The target is hydrogenase maturation protease from Chromatiaceae.

Target sequence: MNIGQATVESAQQQQEQQTEARPLRALVIGYGSPIRGDDALGPLVADRLQEHFGKQPQLSAQPRAQTETPTGAVEVQARHILTAELVDDLARTERVIFVDAAIDTPPGQVRRRRLSPDRTALSTMAHFHDPRELLAWCEALYQRAPEAWLVSGGGAEWGYACYALSETAQQALEPMIAEVMSLIDPT

Starting minibinder sequence: SYDGIDLRTAAGRKEFLRLMAEEMTELYEEYQRRIEASGGRDADALDAEFLREARRLFKERYESVQAQ

A model of the two together, with the target as the first chain:
Amino acid sequence: MNIGQATVESAQQQQEQQTEARPLRALVIGYGSPIRGDDALGPLVADRLQEHFGKQPQLSAQPRAQTETPTGAVEVQARHILTAELVDDLARTERVIFVDAAIDTPPGQVRRRRLSPDRTALSTMAHFHDPRELLAWCEALYQRAPEAWLVSGGGAEWGYACYALSETAQQALEPMIAEVMSLIDPT
Amino acid sequence: SYDGIDLRTAAGRKEFLRLMAEEMTELYEEYQRRIEASGGRDADALDAEFLREARRLFKERYESVQAQ
């Protein structure tokens, strides 16, 4: 007997939606490979921001932290790659700040740029989706996208099985954190 | 399962994205194992292949769900 199966699924879906659809004023996503040298800049900035908001860093498979601020909820994620479920997070977000390392940013320097959705964007590293591609999927599926920014640090070393951040890239960390913080709370 | 997913609904979009993320993560981990097995010699080529395969998979799953 399947009485109420559609109703049960709808209620279950609404419950999950209400539990997980919390609006975000800001979402920070630091991404990059931990084994390709300076490509770890993004996740490291995210880790530092999680510490700044008073959360103890989590070494689990689910590295995200959310905190409430006077102007709304802020979430910080550290990731190796940009995967499809992020589109759901983007859909509930007012402003997203992607943080990575870029080959075309001068080593040790920091660049900030506004992003627009673009389904033709190609990743320069094997991070899977380009942030602009994710934004385009967000528009296609939810008919909206957050205001989006990218903060990039210039890396000097990208070798496989390199687990340390170069000294040059380390110089970018604090300036990158400062840029992200200013985007979280623009005044 | 992708069967019965309706992307017009919030639940359908969420389930599609969850499944896609699971498959992409498994694919990523497989390519990382291949890179390790090569001692890193093939890292750039395997990263490029991973990106192509991931985009193909995403398109294939999306089109399959849309055709239902």

All structures and binding outcomes here are computed predictions, and none has been measured in an experiment.

With D3E, computed binding is flat against the starting design. Position 3 sits in a binder loop, and neither Asp nor the longer Glu keeps a steady contact with the target. The binder does shift, trading some contacts elsewhere, including those of its Met24 and Ala54 with target Phe128, but with no net benefit. The starting design stays.

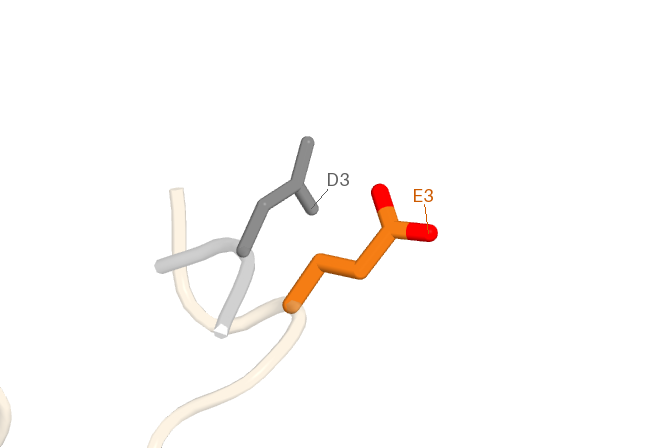
Close-up of D3E, with the old side chain in gray and the new one in orange; target residues, blue in the close-ups, are too distant to be drawn here. Each close-up shows one of several predicted models, with close polar atoms joined by dashes; the text counts only contacts that most of the models share.

For this binder, Y28I is predicted to hinder binding. Tyr28, on binder helix 1, rests against His80 and Ile81 in a target loop. The Ile variant cannot be placed reliably on the target, so there are no new contacts to compare. A reasonable guess is that a short, branched side chain cannot replace the reach and broad face of the aromatic ring. Tyr28 is kept.

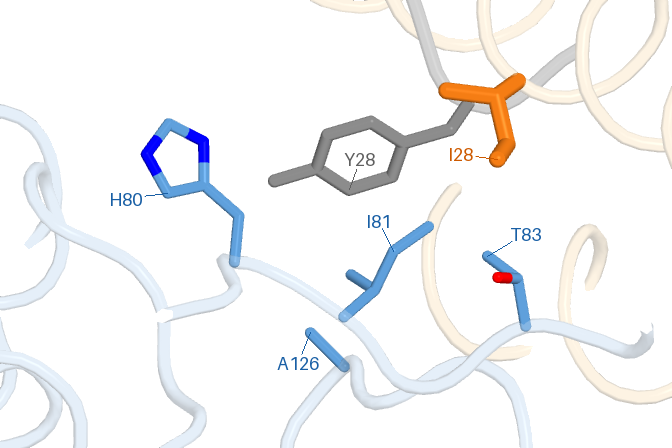
Y28I, shown with target His80, Ile81, Thr83 and Ala126.

Judged against the starting design, the F58L variant's modelled hold on the target is neither firmer nor looser. Phe58, on binder helix 2, touches target Ala84, His129 and Trp137, whereas Leu reaches only Trp137. Since the smaller side chain does about as well, the ring's extra contacts probably contribute little. The substitution is not carried forward.

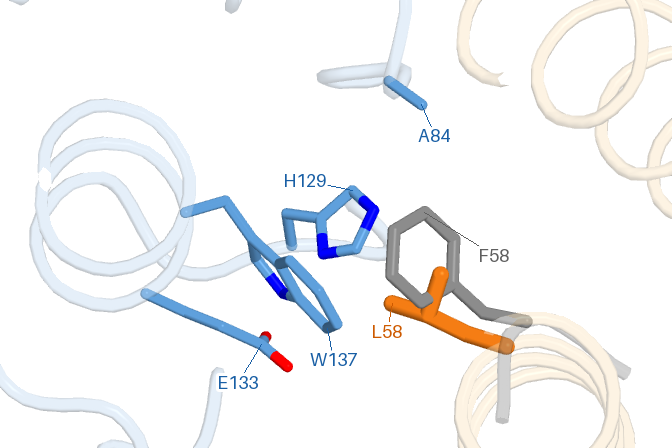
F58L, shown with target Ala84, His129, Glu133 and Trp137.

Under D44E, the predicted affinity hardly moves. Asp44, on binder helix 2, forms a salt bridge with target Arg36. Glu has the same charge and an extra methylene, yet makes no lasting target contact. That suggests this bridge is dispensable, perhaps because binder Asp47 also pairs with Arg36. The starting design remains the best design so far.

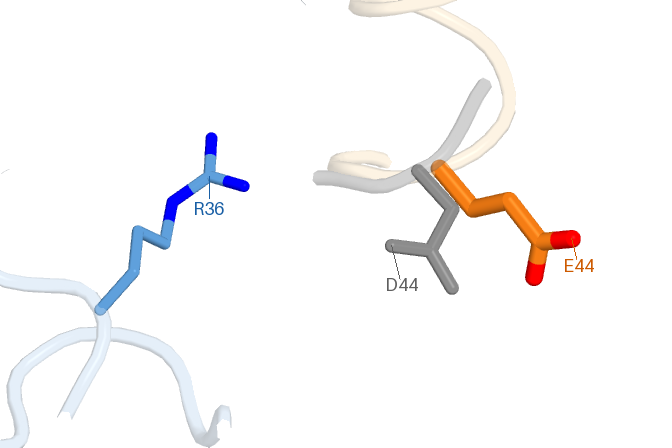
D44E, shown with target Arg36.

Variant F58R has higher predicted affinity than the starting design. On binder helix 2, the Phe contacts with target Ala84, His129 and Trp137 give way to a salt bridge between Arg58 and target Glu133. Elsewhere, binder Phe16 and Met20 now lie against Trp137, while binder Ala54 loses touch with target Phe128.

The likely explanation is that a long, positive side chain uses a nearby carboxylate that neither Phe nor Leu can pair with, while helix 1 supplies nonpolar cover for the tryptophan. F58R is carried forward as the best design so far.

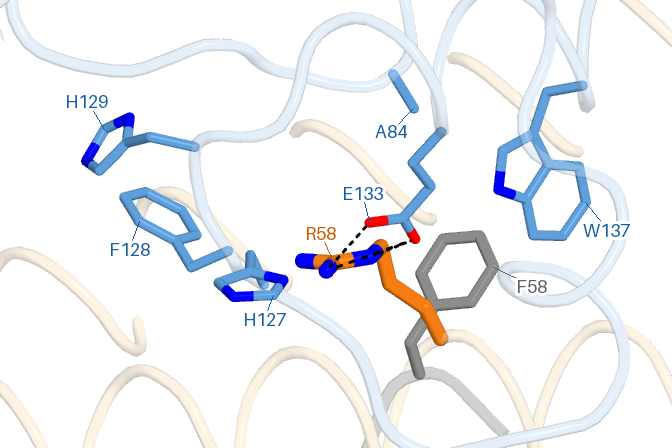
F58R, shown with target Ala84, His127, Phe128, His129, Glu133 and Trp137.

Adding E36I weakens predicted binding relative to the F58R design. Glu36, on binder helix 1, only grazes target Tyr160, and Ile does the same, so the local contacts don't explain the drop. Farther away, binder Met20 loses its contact with target Trp137. Beta-branched Ile may suit this stretch of helix less well than Glu, with effects that spread along it. Glu36 stays.

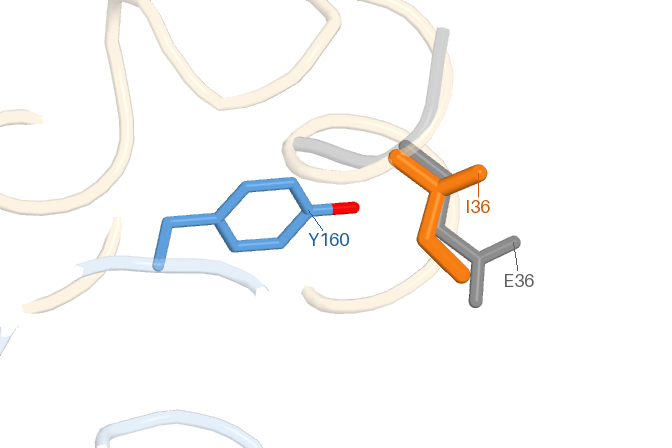
E36I, shown with target Tyr160.

Computed against the best design so far, L17M is negative for binding. Leu17, on binder helix 1, sits in a hydrophobic patch formed by target Ala84, Val87 and Leu141. Met keeps those partners and also reaches target Trp137, so touching more of the target is no guarantee of a gain. Leu plausibly fits the patch more snugly, and flexible Met gives up more freedom when held in place. Leu17 is retained.

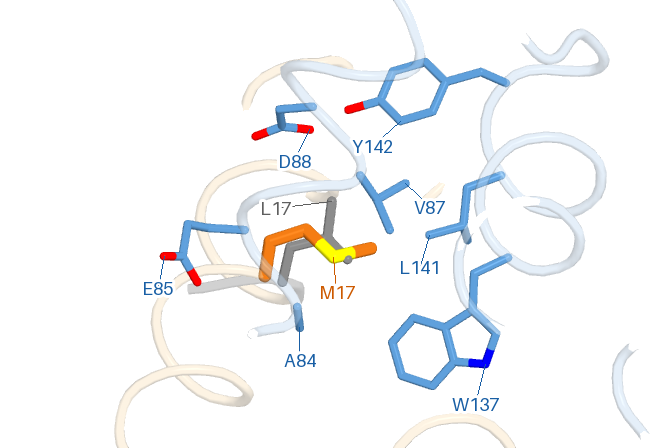
L17M, shown with target residues including Ala84, Val87, Trp137 and Leu141.

For this binder, D44L is expected to be binding-neutral. Leu removes the helix 2 salt bridge to target Arg36 and finds no stable partner of its own. The binder shifts, with its Leu51 moving from target Phe128 to Leu122 and its Ala43 leaving target Tyr160. As with D44E, losing the bridge carries no evident net cost, which supports the idea that it matters little. The F58R design stands.

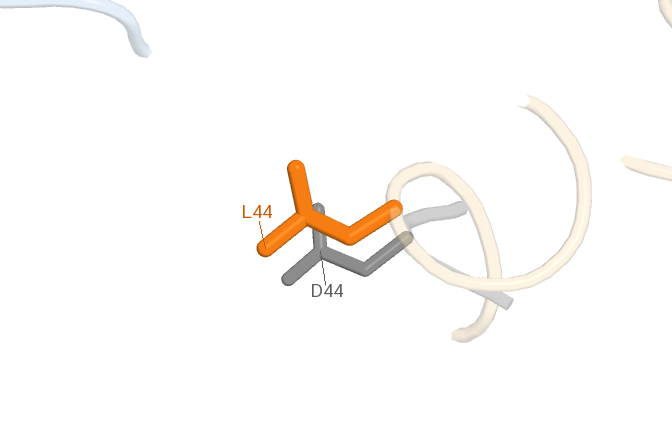
D44L, with the old binder laid onto the new pose and no target residue near enough to be drawn.

Next to the best design so far, the E22P variant's modelled hold is far looser. Neither Glu22 nor Pro22 has a consistent target contact, but the position lies in the middle of binder helix 1. Proline lacks the backbone NH needed for helical hydrogen bonding, so it probably kinks or destabilizes a helix that carries much of the interface. In keeping with that, the pose changes: binder Arg58 trades its salt bridge to target Glu133 for contacts with Ala126 and Phe128, and binder Leu51 comes off Phe128. The variant is dropped.

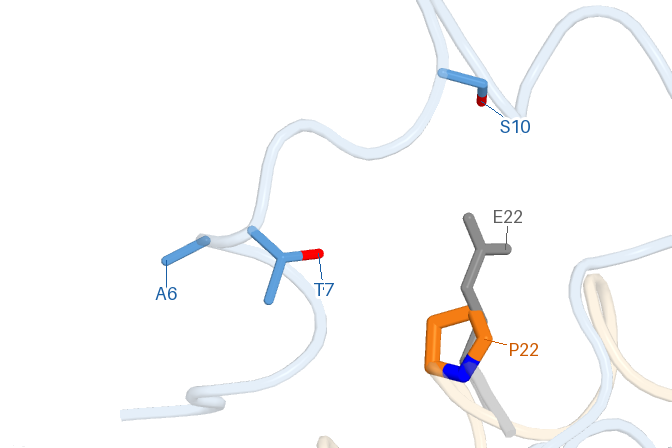
E22P, shown with target Ala6, Thr7 and Ser10.

Under G40I, predicted affinity falls sharply. Gly40, in the loop between the binder's helices, just brushes target Tyr160. Ile makes fuller contact with that ring, but the binder moves, separating its Met20 from target Ala84 and Trp137 and its Leu51 from target Phe128. Glycine allows backbone angles that Ile strongly disfavors, so the turn may need it to position the helices. Gly40 is kept.

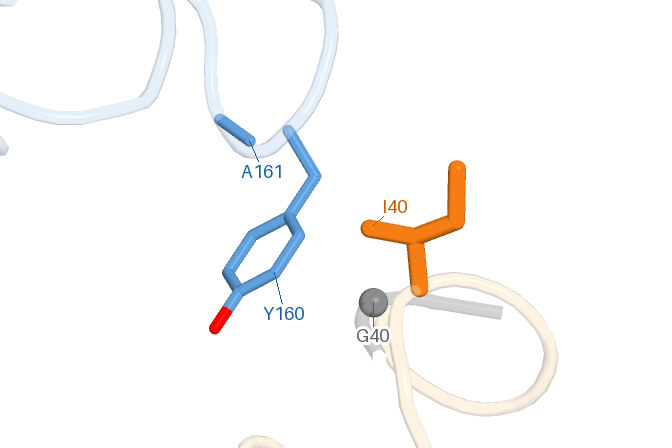
G40I, shown with target Tyr160 and Ala161.

Variant R55L has lower computed affinity than the best design so far. Arg55, on binder helix 2, hydrogen-bonds to the backbone of target Ala121 and lies against target Glu133, forming a salt bridge with it. Leu can make neither polar interaction and only skims target Leu122. Binder Met20 also loses target Trp137. This part of the target appears to prefer the reach, charge and hydrogen-bond donors of Arg, and Arg55 stays.

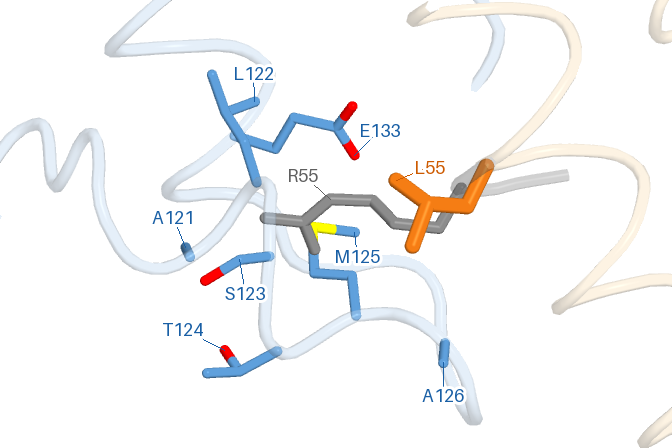
R55L, shown with target Ala121 through Ala126 and Glu133.

With E36D, predicted binding is weakened relative to the F58R design. Asp turns the glancing contact between binder Glu36 and target Tyr160 into a hydrogen bond, so the contacts alone don't account for the result. Asp, like Ile, is a poorer helix former than Glu, and a less stable end to helix 1 could explain both outcomes. The substitution is discarded.

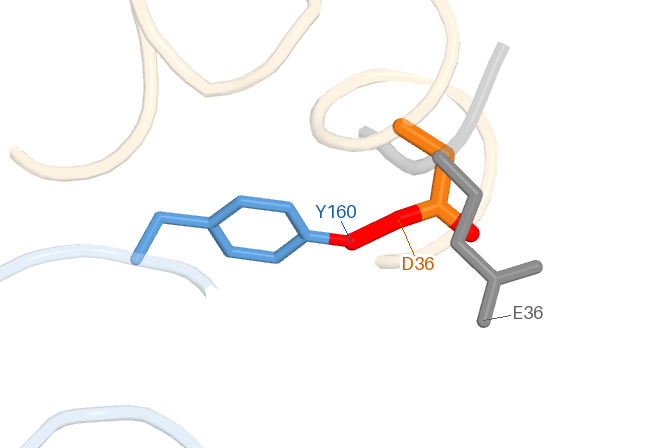
E36D, shown with target Tyr160.

L7M comes out negative for computed binding against the best design so far. Leu7, in the loop before binder helix 1, leans on target Leu141, as does Met. However, binder Arg13 loses its contact with target Tyr142, and binder Arg55 loses its hydrogen bond to the target Ala121 backbone. As at position 17, the more compact Leu may seat the binder better on this hydrophobic surface. Leu7 remains.

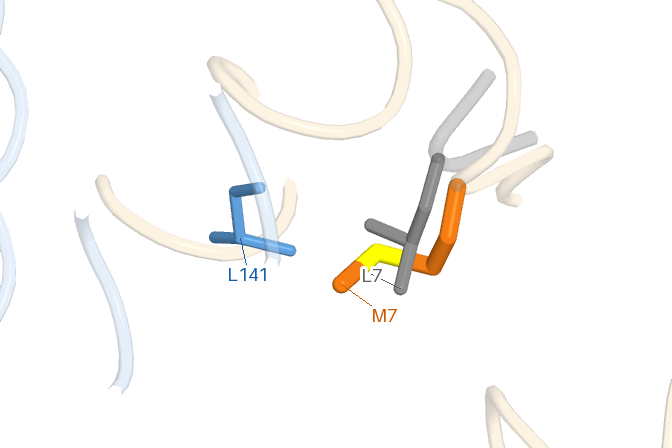
L7M, shown with target Leu141.

For this binder, M24E is predicted to help binding. Met24, on helix 1, touches target Phe128 in the starting design but has no steady partner in the F58R design. Glu nestles among target Thr83, Ala84, Phe128 and His129, hydrogen-bonding to the Ala84 backbone and to His129. The site seems to offer hydrogen-bond donors that a carboxylate can use much better than Met can.

The pose also adjusts. Binder Ala54 and Leu57 settle against target Phe128 as Leu51 leaves it, and the backbone of binder Ala43 gains a hydrogen bond to target Arg36. Binder Arg55 loses its bond to target Ala121. Some of the gain may come from this rearrangement, and M24E+F58R becomes the best design so far.

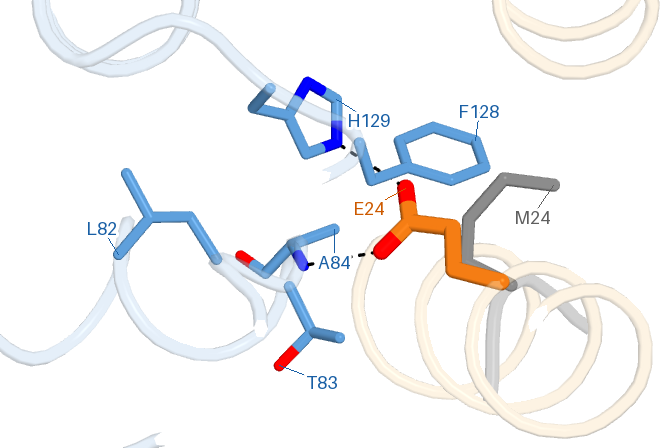
M24E, shown with target Leu82, Thr83, Ala84, Phe128 and His129.

Judged against M24E+F58R, adding E36A leaves the modelled hold neither firmer nor looser. Ala, like Glu, makes only marginal contact with target Tyr160, so the charge at this helix 1 position seems unnecessary. Ala is also a good helix former, which fits the idea that Ile and Asp suffer through their effect on the backbone, although those were tried before M24E was present. Glu36 is retained.

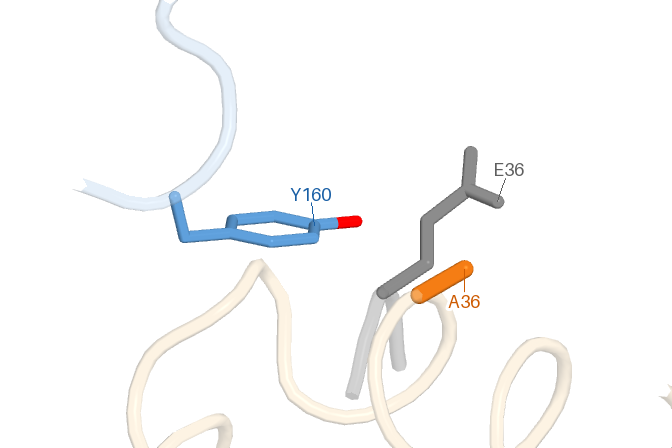
E36A, shown with target Tyr160.

Under T25I, the expected affinity stays about where it is. Thr25, on binder helix 1, scarcely reaches target Thr83, and Ile does no more. Although it neighbors Glu24, this side chain apparently meets too little of the target for extra hydrophobic surface to pay off. Thr25 stays.

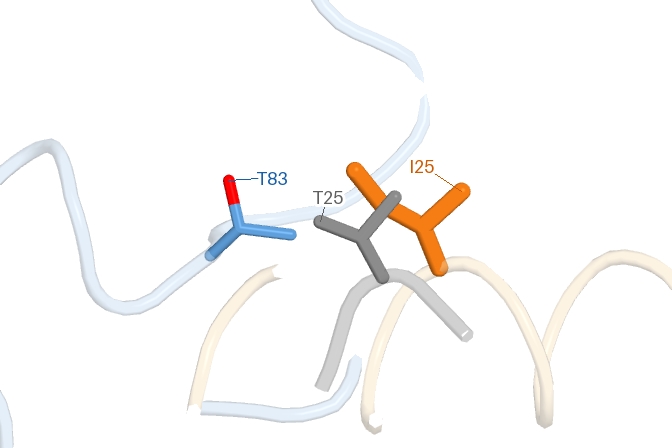
T25I, shown with target Thr83.

The best design overall is M24E+F58R. It is predicted to bind far better than the starting design, and its interface is modelled with confidence.

Final sequence: SYDGIDLRTAAGRKEFLRLMAEEETELYEEYQRRIEASGGRDADALDAEFLREARRLRKERYESVQAQ

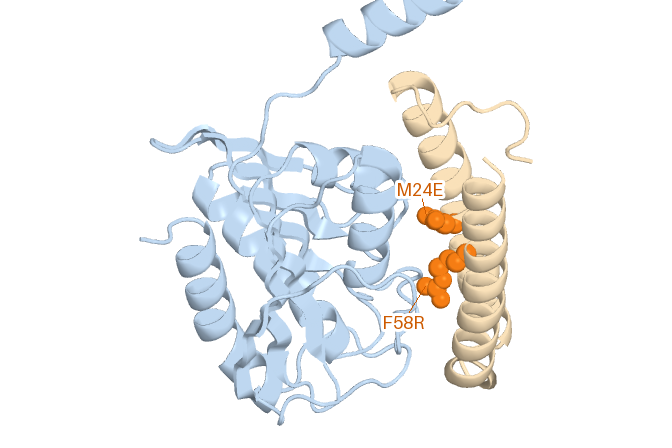
The whole final complex, with the target in pale blue, the binder in pale orange and the side chains changed by M24E+F58R as orange spheres.

For this target, the predictions favor well-placed polar side chains alongside a hydrophobic contact surface. The gains come from Glu at binder position 24, hydrogen-bonding to target His129 and the Ala84 backbone, and Arg at 58, pairing with target Glu133. Arg is also preferred to Leu at 55, though that comparison predates M24E, and in the final design Arg55 simply rests against target Leu122.

Around these, the predictions favor Leu over Met at binder positions 7 and 17, both of which meet target Leu141, and Tyr over Ile at 28, against target His80 and Ile81. In the final model, binder Phe16 and Met20 help cover target Trp137, while binder Phe50, Ala54 and Leu57 surround target Phe128, but none of those positions was varied. The substitutions tried at 3, 25 and 44 make little predicted difference.

The changes most worth avoiding are those likely to disturb the binder's backbone, even where it hardly meets the target: proline within helix 1, a bulky branched residue in place of Gly40 and, less severely, weaker helix formers at position 36.